Reshaping a minibinder against a DUF222 domain

A tryptophan stands out among the charged and aliphatic side chains of this largely helical site on a DUF222 domain-containing protein from Actinomycetes. A 66-residue minibinder meets it with its second and third helices.

Target sequence: MTEAIDLALADKTQETPAIEALVGVALTGTDRAFIERCCLKAGSSTSSGAKLLGIAGLCLGHTARRFGRLSPEAIRLARSLAARARLDPSDVSTNAIDGHDDITWILRRARAKWRRGRR

Starting binder: MTELEEIEAKERELAAEVERQIEERGIFSEEEKAHIRLLLRRFMRAVKENPGLLKLAEDHVDVILN

All structures and binding outcomes here are computed, and none has been measured. Each round alters the baseline, the best design so far. Swapped residues always belong to the binder, and the residues they touch belong to the target.

Round 1 puts methionine in place of Ile64, in the third helix, which hydrogen-bonds through backbone to the target's Arg65. In simulations, the variant is predicted to bind far more favorably and becomes the baseline. That bond persists and the binder's Lys55 gains a salt bridge to the target's Glu20, but nothing local explains the gain.

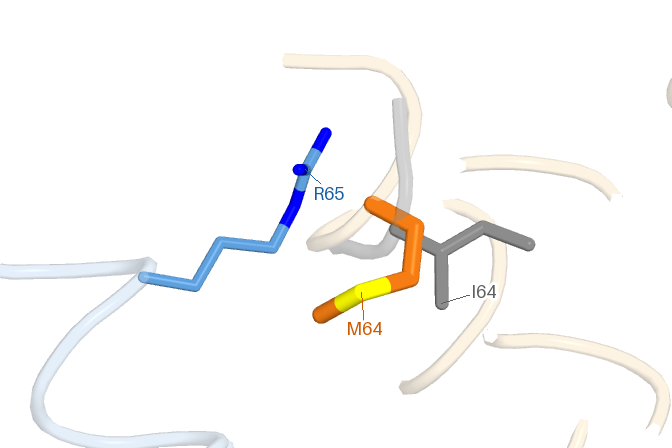
Methionine in place of Ile64 near Arg65, with the old side chain gray, the new one orange and the target's residues blue. Only one of the repeated predictions is pictured each time, with dashes for its possible hydrogen bonds; the text counts only contacts that most of the models share.

Round 2 tries glutamate in place of Arg42, which forms salt bridges with Asp98, Asp101 and Asp102, and threonine in place of Ala46, which grazes Ile55, Leu58 and Asn95. Carrying both second-helix swaps, the binder is predicted to be weaker. Thr46 hydrogen-bonds to Asn95, but Glu42 loses the bridges and sits beside Asp98, so repulsion is a likely contributor.

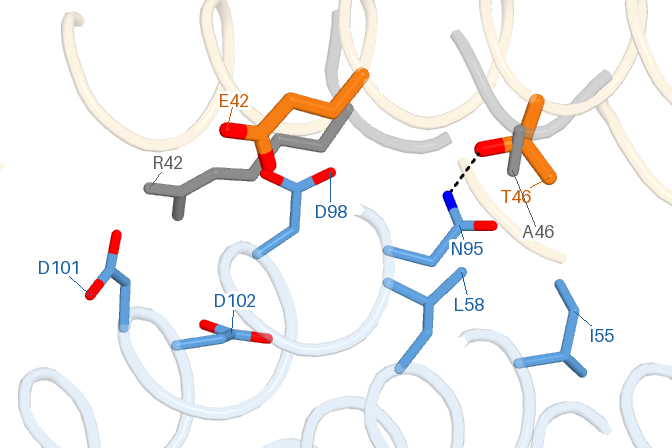
Glutamate and threonine in place of Arg42 and Ala46, with Ile55, Leu58, Asn95, Asp98, Asp101 and Asp102.

Round 3 puts arginine in place of His35, which rests on Trp105 and hydrogen-bonds to Asp102, and isoleucine in place of Met64, beside Arg65. The computed verdict is worsened binding. Arg35 stays on Trp105 and pairs with Asp101 and Asp102, while Ile64 reaches Leu27. The binder's Lys55 loses its bridge, but the two swaps' effects cannot be separated.

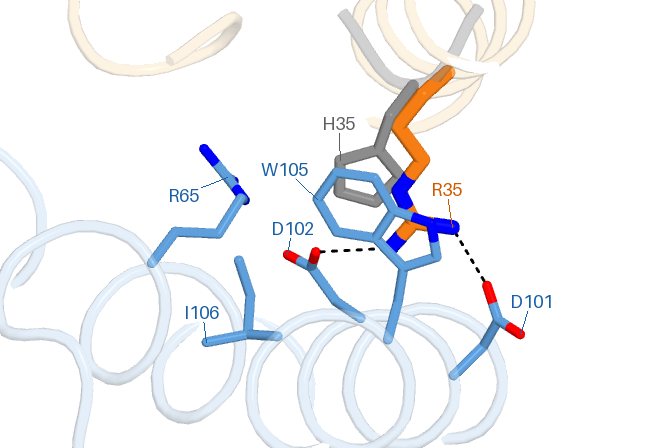
Arginine in place of His35, with Arg65, Asp101, Asp102 and Trp105.

Round 4 tests a single swap, arginine in place of His35, the residue touching Trp105 and Asp102. Predicted binding is greatly impaired. Arg35 keeps Trp105 and pairs only with Asp101, and the binder's Lys55 again loses its bridge. A new salt bridge evidently guarantees little.

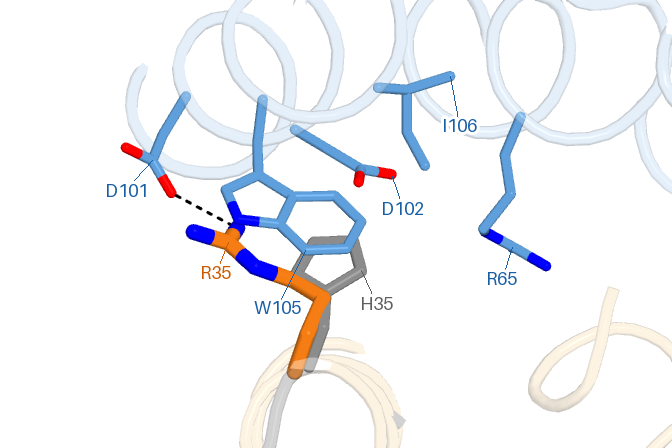
Arginine in place of His35 as a single swap, with Arg65, Asp101, Asp102 and Trp105.

Round 5 introduces tyrosine in place of Leu56, which lies against Val23 and Gly24, and isoleucine in place of Met64, with its backbone bond to Arg65. The modelled variant binds more favorably, and both swaps enter the baseline. Ile64 keeps that bond, while Tyr56 extends its packing to Glu20 and Leu27 and hydrogen-bonds to the Glu20 backbone. Glycine plausibly leaves room for a flat ring, though the tyrosine is not tested alone.

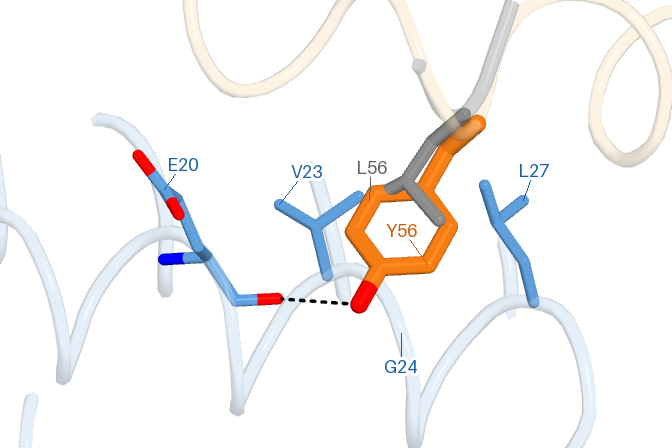
Tyrosine in place of Leu56, with Glu20, Val23, Gly24 and Leu27.

Round 6 puts phenylalanine in place of His60, a third-helix residue resting on Leu27. The binder is predicted to be weaker than the baseline. Phe60 adds packing against His62, while the binder's Arg42 loses its bridge to the target's Asp102. The ring's own contacts do not explain the decline.

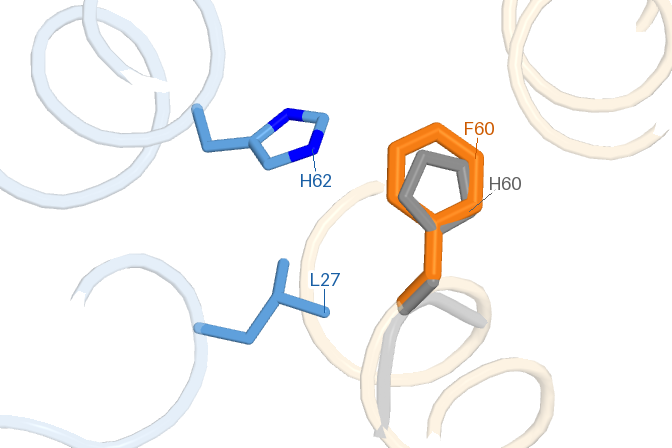
Phenylalanine in place of His60, with Leu27 and His62.

Round 7 pairs valine in place of His35, on Trp105, with glutamine in place of Val63, which nestles against Leu27, Arg65 and Arg66. The computed verdict is much worse binding. Val35 still meets Trp105, but Gln63 hardly reaches its neighbors. Losing that compact, nonpolar fit may contribute.

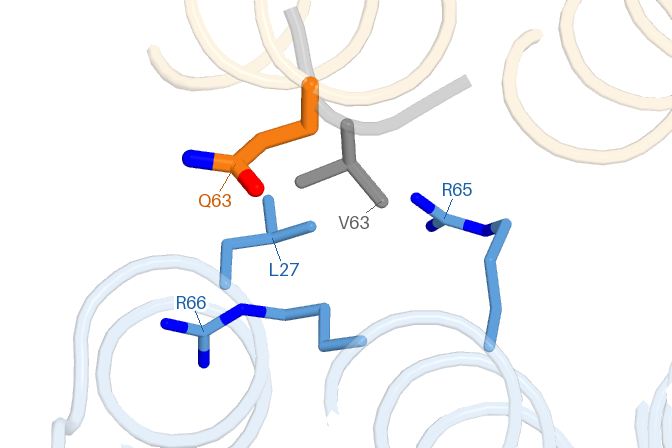
Glutamine in place of Val63, with Leu27, Arg65 and Arg66.

Round 8 tries lysine in place of Ala46, loosely facing Ile55, Leu58 and Asn95, and tryptophan in place of Asp59, which touches Leu27 and Thr28. Predicted binding is essentially unchanged, so the baseline stays. Lys46 packs against Leu58, hydrogen-bonds to Asn95 and pairs with Asp98, while Trp59 keeps only Thr28. Lost packing by the binder's Glu32 and Leu39 may offset the gains.

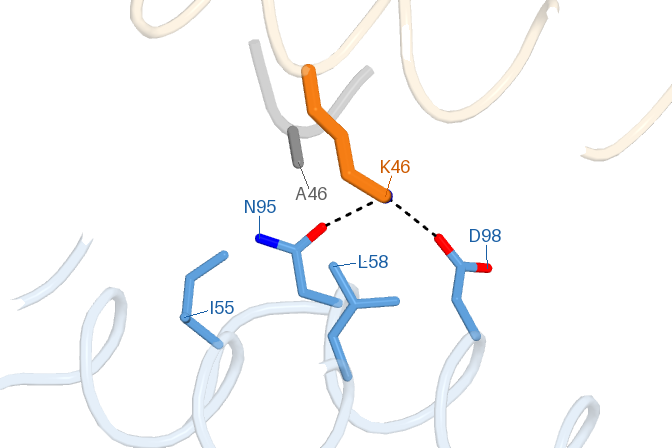
Lysine in place of Ala46, with Ile55, Leu58, Asn95 and Asp98.

Round 9 puts arginine in place of Glu31, which leans on Trp105 and forms a salt bridge with Arg109. The variant is predicted to bind less favorably than the baseline. Arg31 keeps the tryptophan contact but cannot pair with another positive charge, a plausible cost.

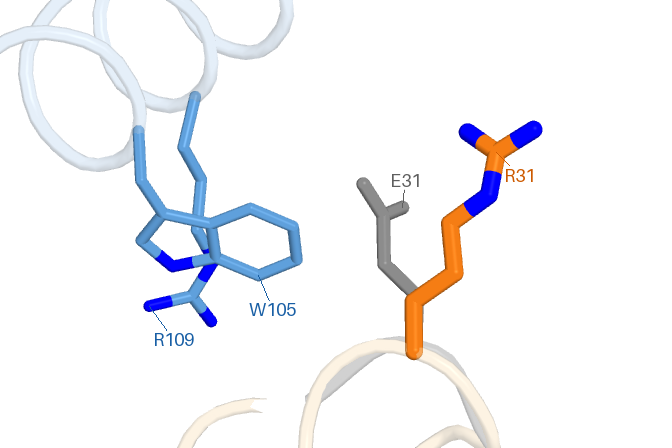
Arginine in place of Glu31, with Trp105 and Arg109.

Round 10 tests tyrosine in place of Leu53, which fits against Ile19, Glu20 and Val23. The binder is expected to be far weaker. Tyr53 keeps Val23 but turns toward Ile55 and Leu58 and hydrogen-bonds to His62. The binder's Phe43 loses the target's Val23 and Leu27, suggesting that the ring crowds the hydrophobic center.

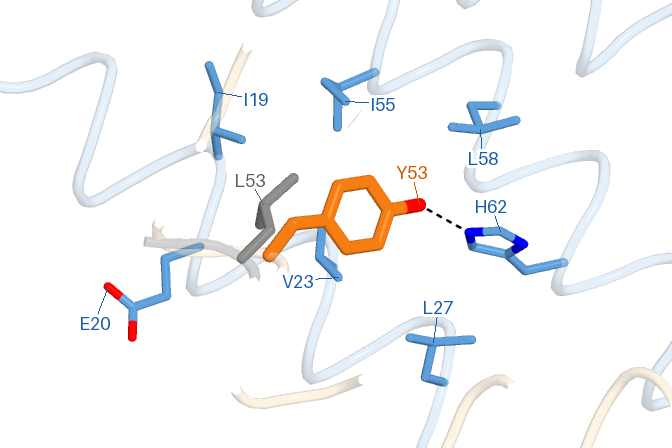
Tyrosine in place of Leu53, with Ile19, Glu20, Val23, Ile55, Leu58 and His62.

Round 11 combines valine in place of Ala46, just short of Ile55, Leu58 and Asn95, with leucine in place of Tyr56, which spans Glu20, Val23, Gly24 and Leu27. The modelled verdict is sharply worsened binding. Val46 meets Ile55, and Leu56 gives up Glu20. This fits a preference for tyrosine, although the valine could also be responsible.

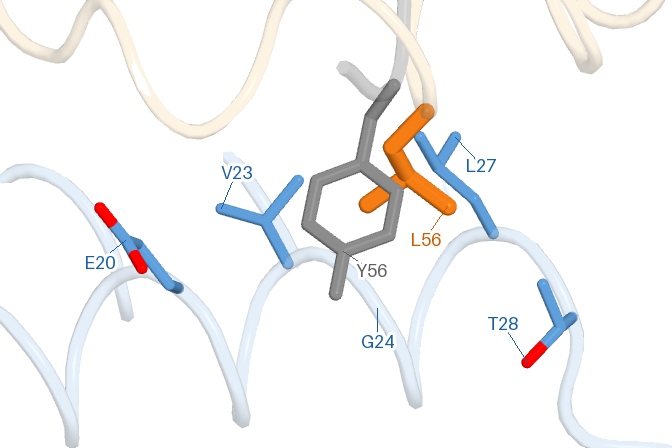
Leucine in place of Tyr56, with Glu20, Val23, Gly24 and Leu27.

Round 12 brings glutamine in place of Glu31, the partner of Trp105 and Arg109, and leucine in place of Asp59, against Leu27 and Thr28. Computed binding is about the same, and neither swap is kept. Gln31 loses the salt bridge and only brushes Trp105, while Leu59 retains Leu27. The bridge thus seems dispensable here, so round 9 may reflect the added positive charge.

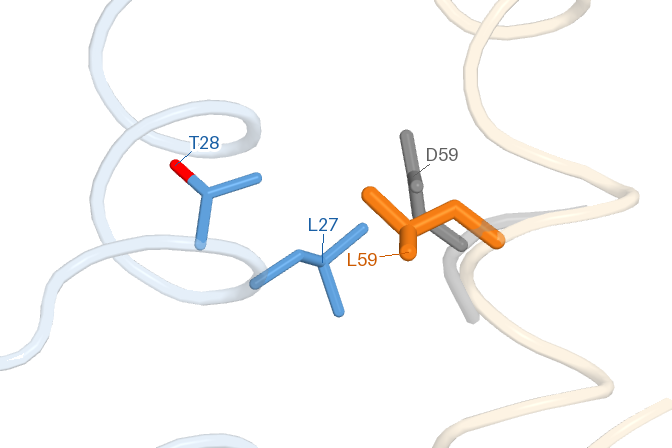
Leucine in place of Asp59, with Leu27 and Thr28.

Round 13 puts phenylalanine in place of Ala46, which barely reaches Ile55, Leu58 and Asn95. In simulations, the variant is predicted to bind far less favorably. Phe46 packs against Val23, Ile55 and Leu58, but the binder's Leu53 and Tyr56 lose the target's Ile19 and Glu20, respectively. A rigid ring may wedge the surfaces apart where a flexible lysine can adapt.

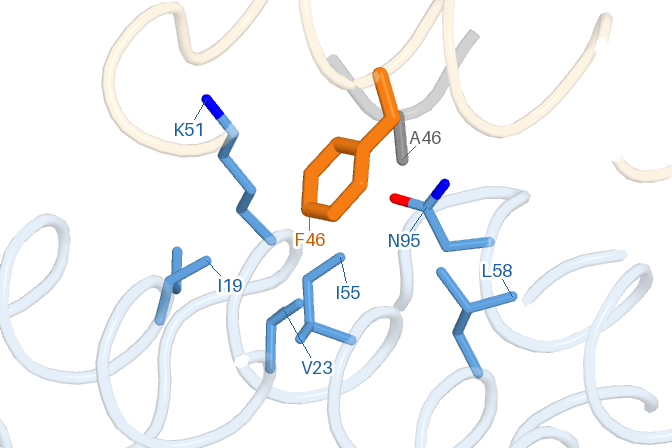
Phenylalanine in place of Ala46, with Ile19, Val23, Ile55, Leu58 and Asn95.

Round 14 joins arginine in place of His35, on Trp105, with phenylalanine in place of His60, on Leu27. Carrying both, the binder is predicted to be stronger and becomes the baseline. Arg35 keeps Trp105 and bridges Asp101 and Asp102, despite the nearby like charge of Arg65, while Phe60 adds His62. Each swap fared worse alone, the arginine on an earlier baseline, so their value appears to depend on context. The contacts do not show why.

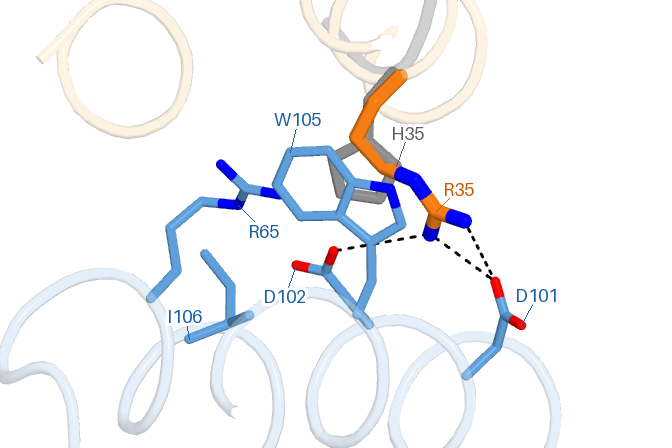
Arginine in place of His35, with Arg65, Asp101, Asp102 and Trp105.

Round 15 tries lysine in place of Ile64, now only skimming Arg65. The computed verdict is far worse binding. Lys64 hydrogen-bonds to His62 and pairs with Asp102, but presses its charge close to Arg65. The binder's Arg35 loses its own bridge to that aspartate, so competition and repulsion are both plausible.

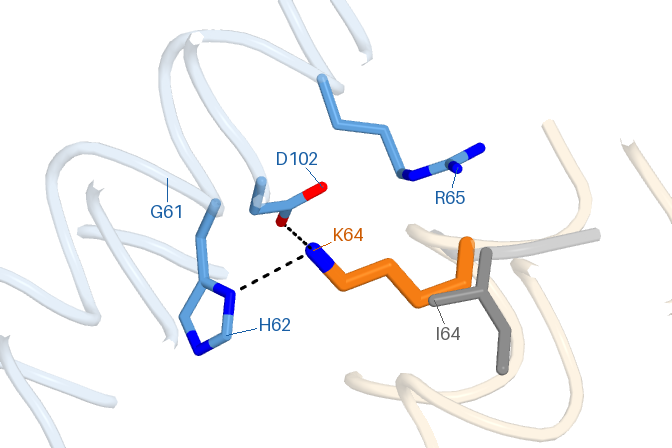
Lysine in place of Ile64, with His62, Arg65 and Asp102.

Round 16 puts phenylalanine in place of the binder's Ile27, a loop residue with no lasting target contact. Predicted binding is about unchanged, and the baseline stands. Phe27 finds no steady partner either, which probably explains the indifference.

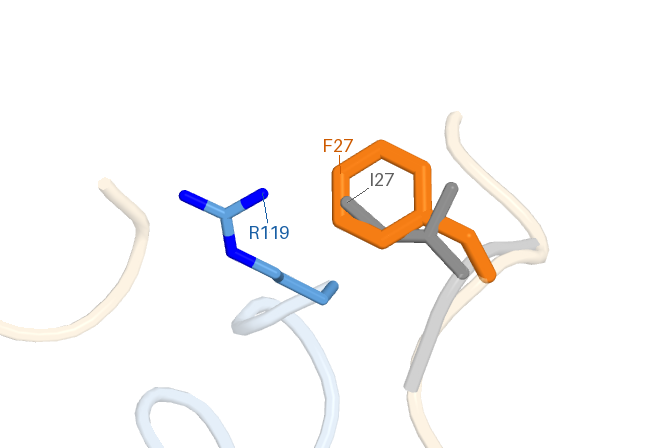
Phenylalanine in place of the binder's Ile27, with the target's Arg119.

Round 17 tests tyrosine in place of Leu39, packed against Arg65 and Asp102, and histidine in place of Lys55, which pairs with Glu20. The modelled variant binds much less favorably. Tyr39 keeps the same neighbors, while His55 loses steady contact. Either extra bulk or the missing salt bridge could be the cause.

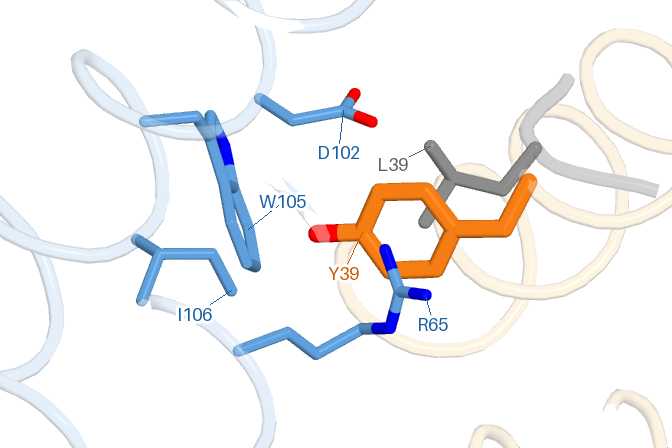
Tyrosine in place of Leu39, with Arg65, Asp102 and Trp105.

Round 18 puts arginine in place of Leu39, against Arg65 and Asp102, and histidine in place of Arg42, which bridges Asp98 and Asp101. The binder is expected to be far weaker. Arg39 pairs with Asp102 but leaves Arg65, and His42 hydrogen-bonds to Asp98 without forming salt bridges. Shorter and mostly neutral, histidine probably serves the acidic patch poorly, though the swap at 39 may share the blame.

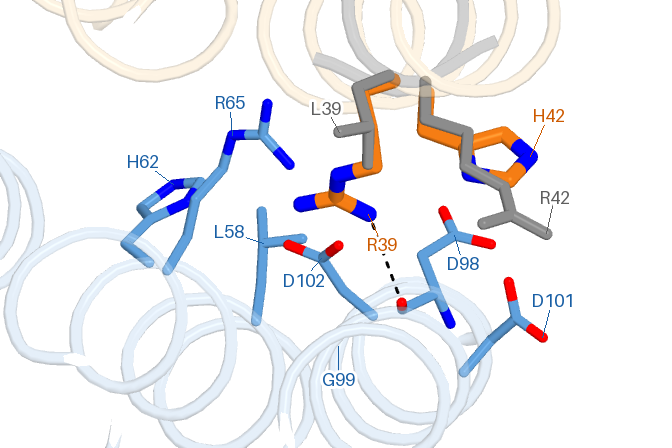
Arginine and histidine in place of Leu39 and Arg42, with Arg65, Asp98, Asp101 and Asp102.

The best design overall comes from round 14. It differs from the start by Arg35, Tyr56 and Phe60, and is predicted to bind far better, with a confidently modelled interface.

Final binder: MTELEEIEAKERELAAEVERQIEERGIFSEEEKARIRLLLRRFMRAVKENPGLLKYAEDFVDVILN

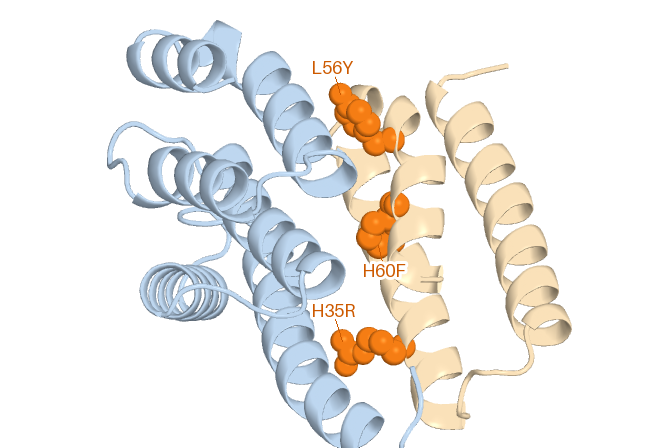
The final complex, with the target pale blue, the binder pale orange and the side chains that differ from the start as orange spheres.

The predictions favor a binder that answers both charged and nonpolar patches. Its Arg42 and Arg45 supply positive charge to the target's Asp98, and its Arg35 covers the target's Trp105 while reaching Asp101 and Asp102, a benefit seen only alongside Phe60. At the edges, the binder's Lys55 pairs with the target's Glu20, and its Glu31 with the target's Arg109.

Along the target's stretch from Ile19 to Leu27, the models favor the binder's Phe43 and Leu53, with aromatic rings at 56 and, given Arg35, at 60. Leucine at binder position 39 and valine at 63 appear worth keeping, while 27 and 59 seem tolerant. The predictions argue against bulky rings at binder positions 46 and 53, positive charge at 31 or 64, and giving up Arg42. Added contacts often accompany weaker predicted binding when established ones are lost, so each swap is best judged across the whole interface.